# Reading a nanobody interface on a Sphingomonas sigma factor domain

An arginine beside a tryptophan marks this largely helical site on the target, an RNA polymerase sigma factor 70 region 4 type 2 domain-containing protein from Sphingomonas.

Target sequence: MTRDHQLQARWRAWHALPHRDRAIFASVRIDGLDYDEAARSHGCTANDVEQVIVRVLVALMEAEDAAPP

Starting nanobody: QVQLVESGGGLVQAGGSLRLSCAASGSTEIMDLMGWYRQAPGKQRELVAAIGSARTAHYGDFVKGRFTISRGNAKNTVYLQMNSLSVEDTAVYYCAALLVYALLDIDVYWGQGTQVTVSS

Here is the predicted structure of the unmutated complex.
């Protein structure tokens, strides 16, 4: 799979995520909030933020079309 | 040159236990996600377990409390404790790891896989 196909797959996986998950993930990874700050910003718990982070990362990993060696 | 090395697979009788290990070498950073996928012949690859850098774990629905993923003391090392194994758990188990540099700028790494065979 070419780099363009991988990026398109990641883009599709990202936009298939719930808006709330995207917003929480961006707060931590782009805006640099820690988990407590992100939790307060989104009205949830730090554990909820951690679960969102893992869920988003799993979705992005699964968007890869590469087979294991 | 990140490399994932799995170990701990093998043959086990139904009801038994196995512990899989995976270590990622060649990276100075803590992996954002590490985990295990499995694939049985003729079936789609499926998530078994994943664990984030803050040690929050996520499991596939079929696990039902039988497996536990954890991060070890050594950097970028994960374990999968597999209990109450049945023949349906027979598959090749692949370690996977992910680094995020930016929103869509990620690297995904896969191990070569380790066979788990559960006999009745």
């Amino acid at each position: 799979m070419t780099r363009d196909h991988q990026l398109q797959a990641r883009w599709r996986a990202w936009h298939a995520l719930p808006h709330r998950d995207r917003a929480i993930f961006a707060s931590v990874r782009i805006d640099g909030l820690d988990y407590d700050e992100a939790a307060r910003s989104h009205g949830c718990t730090a554990n909820d933020v951690e679960q969102v982070i893992v869920r988003v990362l799993v979705a992005l990993m699964e968007a890869e079309d590469a087979a294991p060696p | 040159q990140v490399q994932l090395v799995e170990s701990g697979g093998g043959l086990v009788q139904a009801g038994g236990s196995l512990r899989l290990s995976c270590a990622a070498s060649g990276s100075t950073e803590i992996m954002d996600l590490m985990g295990w996928y499995r694939q049985a012949p003729g079936k789609q690859r499926e998530l078994v377990a994943a664990i984030g850098s803050a040690r929050t774990a996520h499991y596939g629905d079929f696990v039902k409390g039988r497996f536990t993923i954890s991060r070890g003391n050594a950097k970028n090392t994960v374990y999968l404790q597999m209990n109450s194994l049945s023949v349906e758990d027979t598959a090749v188990y692949y370690c996977a790891a992910l680094l995020v540099y930016a929103l869509l700028d990620i690297d995904v790494y896969w191990g070569q896989g380790t066979q788990v065979t559960v006999s009745s």

All structures are modeled, and their binding effects are estimates untested by experiment. Numbering is sequential along each chain. Every change is in the binder, and each variant is compared with the parent sequence, the best design so far.

## Leu104→Phe

Problem: Leu104 in CDR3 touches target Arg10 and Trp11, with a backbone hydrogen bond to Arg10. Does phenylalanine leave the target more firmly bound?

Solution: No, about as firmly, by prediction. The ring adds target Trp14 to these contacts without evident benefit, so leucine stays.

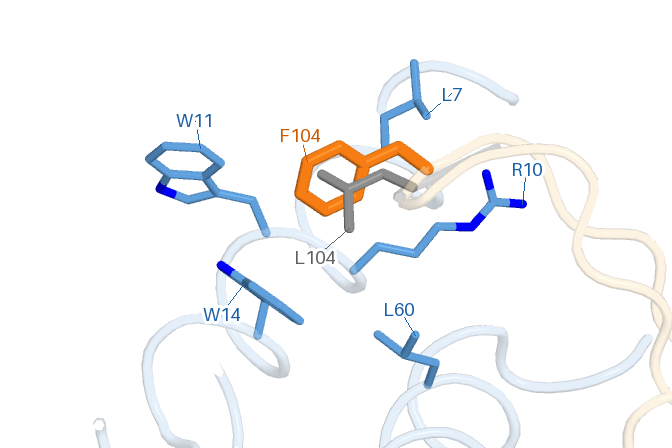
Leu104→Phe, with the old side chain gray, the new one orange, and target Leu7, Arg10, Trp11, Trp14 and Leu60 blue. Each close-up shows one of several predicted models, with close polar atoms joined by dashes; the text counts only contacts that most of the models share.

## Ala96→Tyr

Problem: Ala96 in CDR3 grazes target Met61. Does tyrosine make the binder stickier?

Solution: No, it is modeled as about equally sticky. Tyrosine rests against Met61 and CDR2 gains backbone hydrogen bonds to target Glu50, but binder Leu104 loses its packing against target Arg10. Alanine stays.

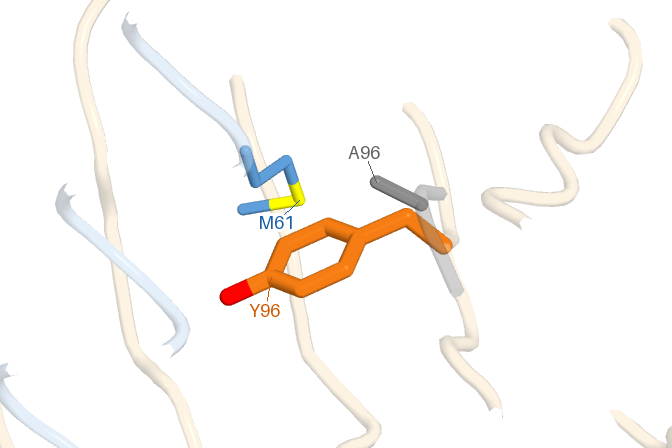
Ala96→Tyr beside target Met61.

## Val100→Thr

Problem: Val100 in CDR3 meets target Arg29 through packing and a backbone hydrogen bond. With threonine, would the complex be more or less stable?

Solution: About equally stable, as computed. Threonine, similar in shape, also hydrogen-bonds to Arg29, which may explain the tie. It is not kept.

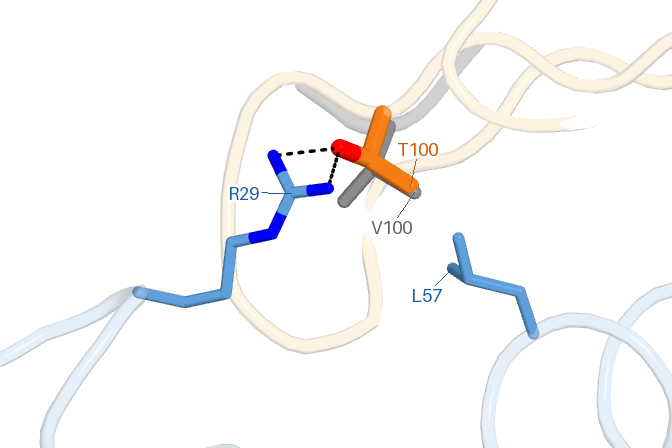
Val100→Thr with target Arg29 and Leu57.

## Leu33→Lys + Ile106→Asp

Problem: Leu33 in CDR1 lies against target Leu57, Val58 and Met61. Ile106 in CDR3 touches target Leu60 and Arg10, with a backbone hydrogen bond to the latter. Can this variant out-bind the parent sequence?

Solution: No, it is predicted to fall far short and is dropped. No reliable binding arrangement emerges. Burying charge against nonpolar residues is probably costly, though neither change is isolated.

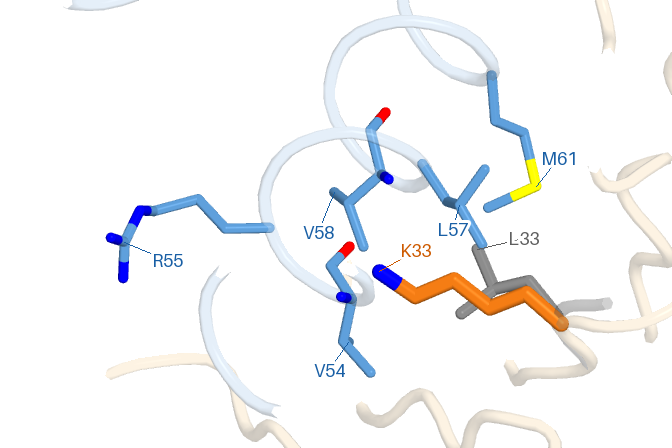
Leu33→Lys, overlaid on the earlier pose, with target Val54, Arg55, Leu57, Val58 and Met61.

## Leu33→Gly + Leu104→Lys

Problem: Leu33 covers that same nonpolar patch, while Leu104 meets target Arg10 and Trp11. Would this variant bind less well than the parent sequence?

Solution: Yes, far less well by prediction, and its placement is uncertain. Glycine removes a side chain and lysine adds charge near Arg10, so either could be responsible. Both leucines stay.

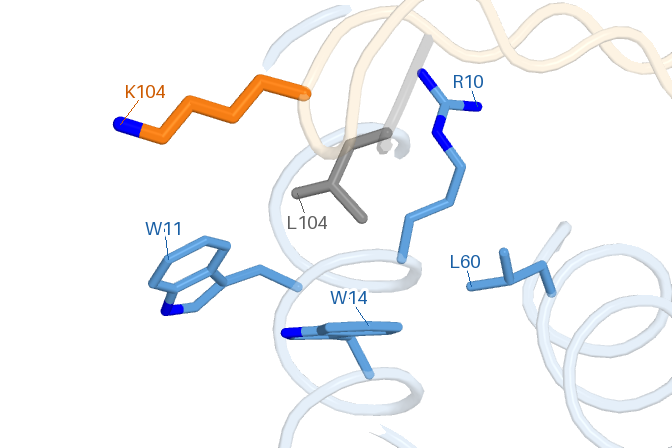
Leu104→Lys with target Arg10, Trp11, Trp14 and Leu60.

## Ile106→Thr

Problem: Ile106 sits against target Arg10 and Leu60. Do you expect threonine to hold the target more firmly?

Solution: Yes, more firmly in the model, and this becomes the parent sequence. Threonine packs against Arg10 and hydrogen-bonds to it and target Glu64. Either its polarity or its smaller size could help.

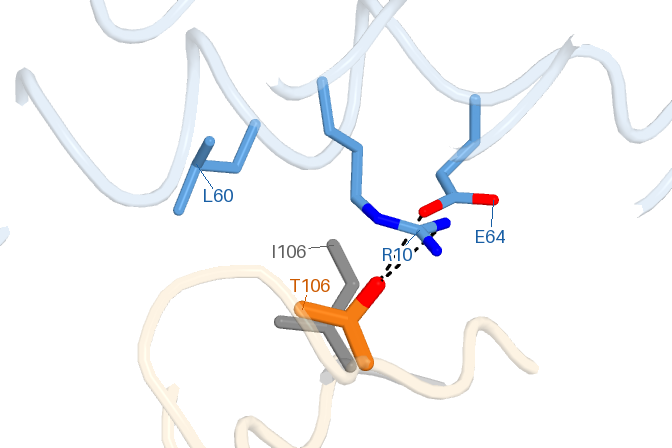
Ile106→Thr with target Arg10, Leu60 and Glu64.

## His58→Tyr + Val100→Trp

Problem: His58 in CDR2 skims target Val54 and Val58, and Val100 contacts target Arg29. Do larger rings make the binder stickier?

Solution: No, predicted stickiness is similar, and neither is kept. Tyrosine meets Val54, while tryptophan reaches target Phe25, Arg29 and Leu57. Losing the backbone bond to Arg29 and some packing elsewhere may offset these gains.

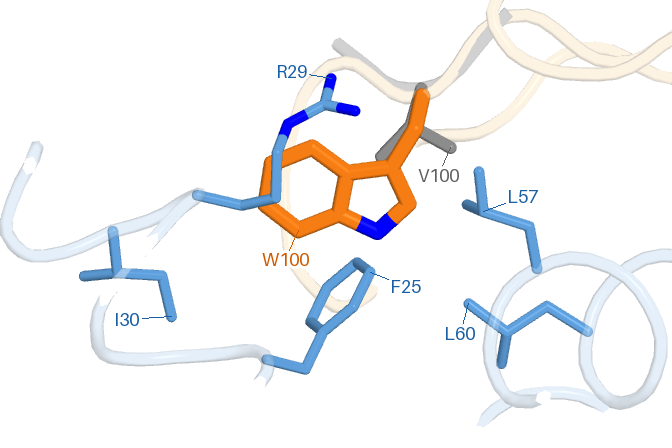
Val100→Trp with target Phe25, Arg29, Ile30, Leu57 and Leu60.

## Thr106→Val

Problem: Thr106 hydrogen-bonds to target Arg10 and Glu64. Would valine make the complex more or less stable?

Solution: About equally stable by prediction, so threonine stays. Valine still touches Arg10 but forms neither bond, suggesting that threonine's advantage over isoleucine comes mainly from size.

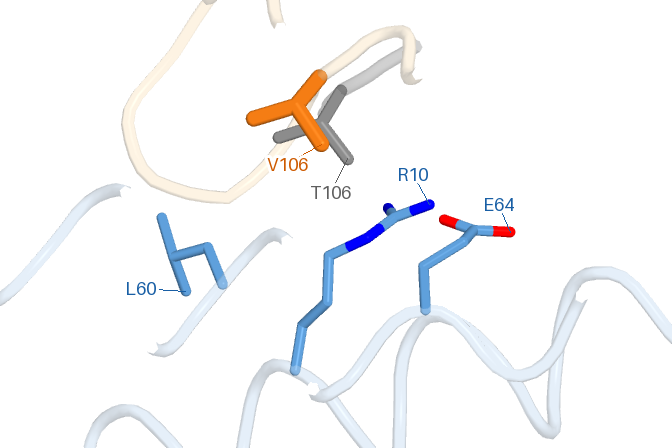
Thr106→Val with target Arg10, Leu60 and Glu64.

## Ala57→Thr

Problem: Ala57 in CDR2 only brushes target Gln51. Can the threonine variant out-bind the parent sequence?

Solution: No, it ties in the model. Threonine's contact is just as marginal, which probably explains the result. Alanine remains.

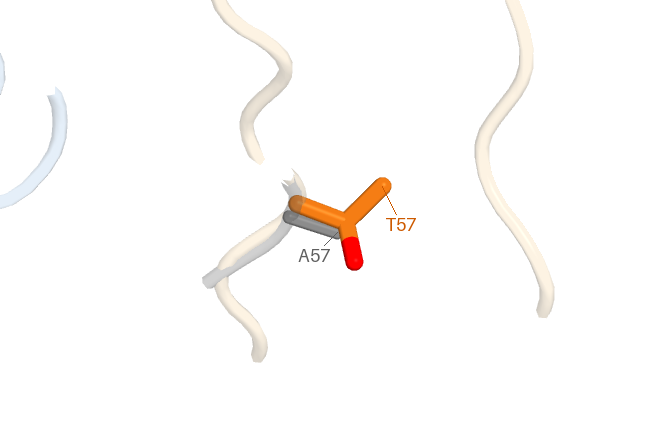
Ala57→Thr, with no target residue close enough to draw.

## His58→Leu + Thr106→Val

Problem: His58 lightly contacts target Val54 and Val58, while Thr106 bonds to target Arg10 and Glu64. Would this variant bind less well than the parent sequence?

Solution: No, it is predicted to bind better, and both changes carry forward. Leucine lies against target Val54 and Arg55, and valine against Arg10. Since valine alone ties, replacing histidine probably supplies the gain, perhaps through closer packing.

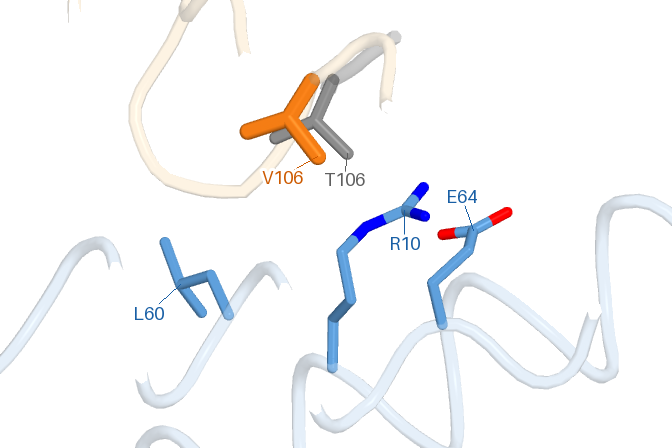
Thr106→Val amid target Arg10, Leu60 and Glu64.

## Leu58→Lys + Val106→Thr

Problem: Leu58 touches target Val54 and Arg55, and Val106 touches target Arg10. Do you think these changes leave the target more firmly bound?

Solution: No, just as firmly, as computed, so the parent sequence stands. Lysine leans on target Val58, while threonine keeps the Arg10 contact and bonds to target Glu64. Lysine's hydrocarbon stem may substitute for leucine.

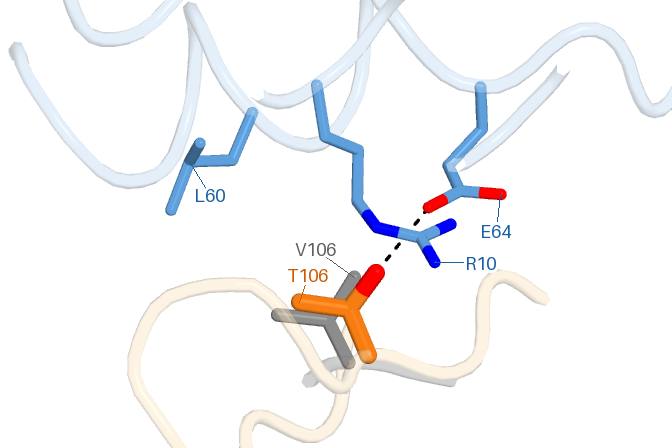
Val106→Thr with target Arg10, Leu60 and Glu64.

## Leu33→Phe

Problem: Leu33 nestles against target Leu57, Val58 and Met61. Does phenylalanine make the binder stickier?

Solution: No, far less sticky by prediction, so leucine stays. The ring touches the same residues, so contacts alone do not explain the drop. Its bulk or flat shape may fit poorly.

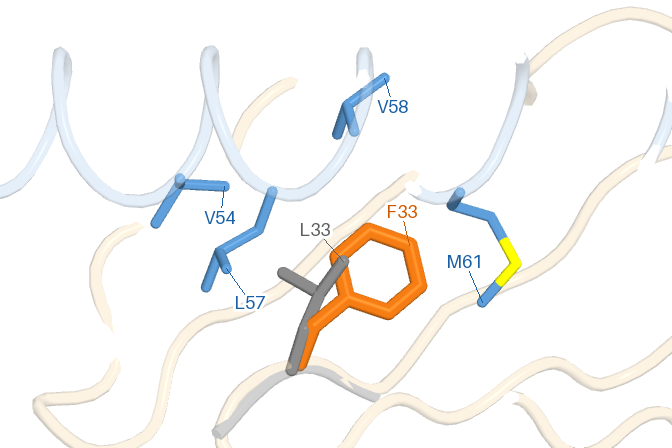
Leu33→Phe with target Val54, Leu57, Val58 and Met61.

## Ala54→Ile

Problem: Ala54 in CDR2 rests on target Glu50. With isoleucine, would the complex be more or less stable?

Solution: Less stable in the model, and alanine is retained. Isoleucine touches target Tyr35 as well as Glu50, but may crowd these polar groups.

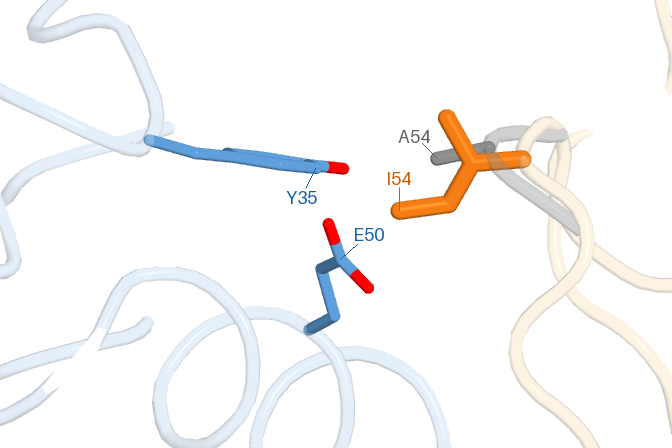
Ala54→Ile with target Tyr35 and Glu50.

## Asp105→Asn

Problem: Asp105 in CDR3 forms a salt bridge with target Arg3. Can the asparagine variant out-bind the parent sequence?

Solution: No, a tie is predicted, and aspartate stays. Neutral asparagine makes no lasting target contact, suggesting that the bridge contributes little.

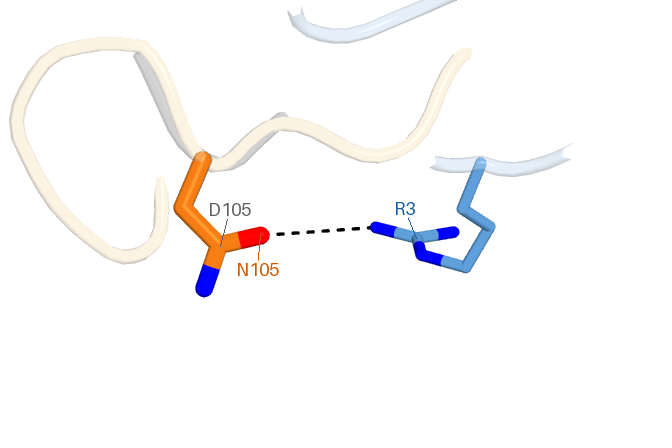
Asp105→Asn near target Arg3.

## Asp105→Ser

Problem: Asp105 pairs with target Arg3. Would the smaller serine variant bind less well?

Solution: No, it is expected to bind about as well, and is not adopted. The bridge again disappears, perhaps cheaply because water can solvate the arginine.

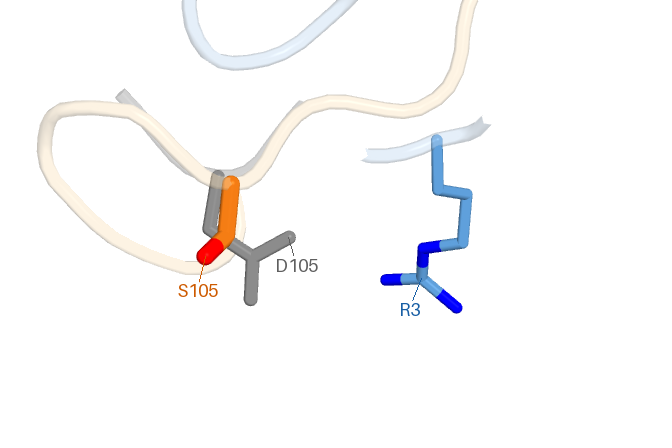
Asp105→Ser near target Arg3.

## Ile30→Pro

Problem: Binder Ile30 in CDR1 has no persistent target contact. In your view, does proline leave the target more firmly bound?

Solution: No, just as firmly by prediction. Proline also makes no lasting contact, and the loop apparently tolerates its rigidity. Isoleucine stays.

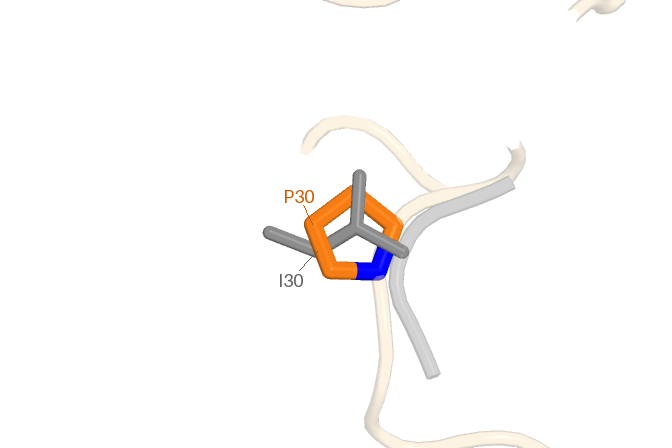
Ile30→Pro, with no target residue near enough to show.

## Val100→Met

Problem: Val100 has packing and a backbone hydrogen bond with target Arg29. Does methionine make the binder stickier?

Solution: Yes, stickier as modeled, and it joins the parent sequence. Methionine loses the bond but spans target Phe25, Arg29 and Leu57. Tryptophan reaches these too, in a paired variant that ties, so methionine's slim flexibility may matter.

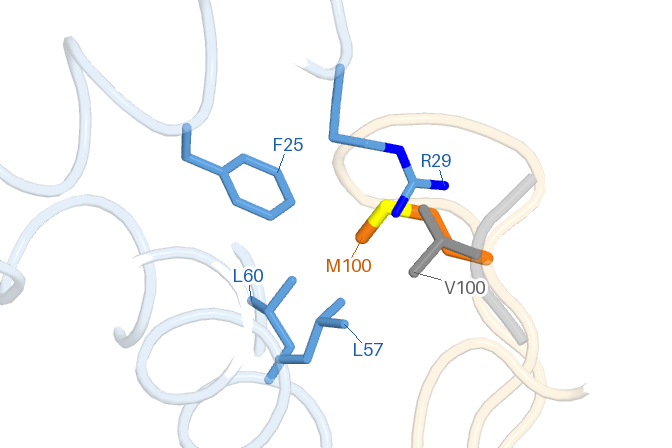
Val100→Met with target Phe25, Arg29, Leu57 and Leu60.

## Ala50→Ile + Leu104→Asp

Problem: Ala50 in CDR2 grazes target Val54 and Val58. Leu104 contacts target Leu7, Arg10, Trp11 and Trp14. Would these changes make the complex more or less stable?

Solution: Less stable by prediction, so neither is kept. Isoleucine packs against target Val58 and Met61, but aspartate retains only a faint touch on Leu7. Losing leucine's nonpolar packing is a plausible cause, though neither change is tested alone.

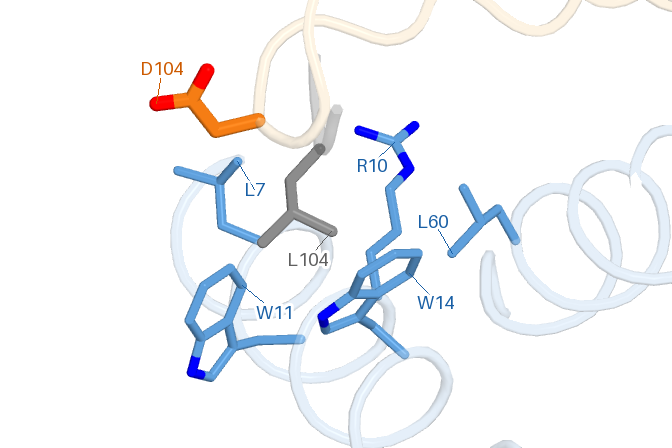
Leu104→Asp with target Leu7, Arg10, Trp11, Trp14 and Leu60.

## His58→Leu + Val100→Met + Ile106→Val

The best design in the series carries these changes and is predicted to bind far better than the start, with a confidently modeled interface.

Final sequence: QVQLVESGGGLVQAGGSLRLSCAASGSTEIMDLMGWYRQAPGKQRELVAAIGSARTALYGDFVKGRFTISRGNAKNTVYLQMNSLSVEDTAVYYCAALLMYALLDVDVYWGQGTQVTVSS

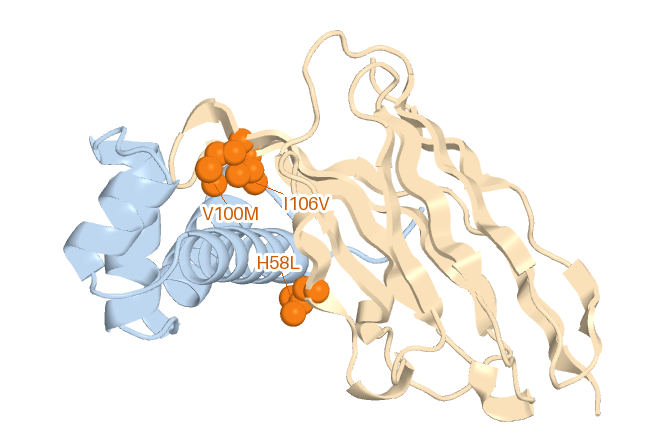
The final complex, with the target pale blue, the binder pale orange and side chains differing from the start as orange spheres.

## What this target wants

The predictions favor well-fitted nonpolar side chains. Binder Leu33 covers target Leu57, Val58 and Met61, while binder Leu104 sits by target Arg10, Trp11 and Trp14. They also favor flexible methionine at binder position 100, compact valine or threonine at 106, and leucine or possibly lysine at 58. Binder Asp32 and Tyr37 supply polar links to target Arg29 and Glu62, respectively, although neither is varied.

The models disfavor phenylalanine at binder position 33 and isoleucine at 54, along with paired changes that put glycine at 33 or charge at 33, 104 or 106. The changes tried at binder positions 30, 57, 96 and 105 matter little. Added contacts alone do not ensure better predicted binding, and size and shape appear to count for more.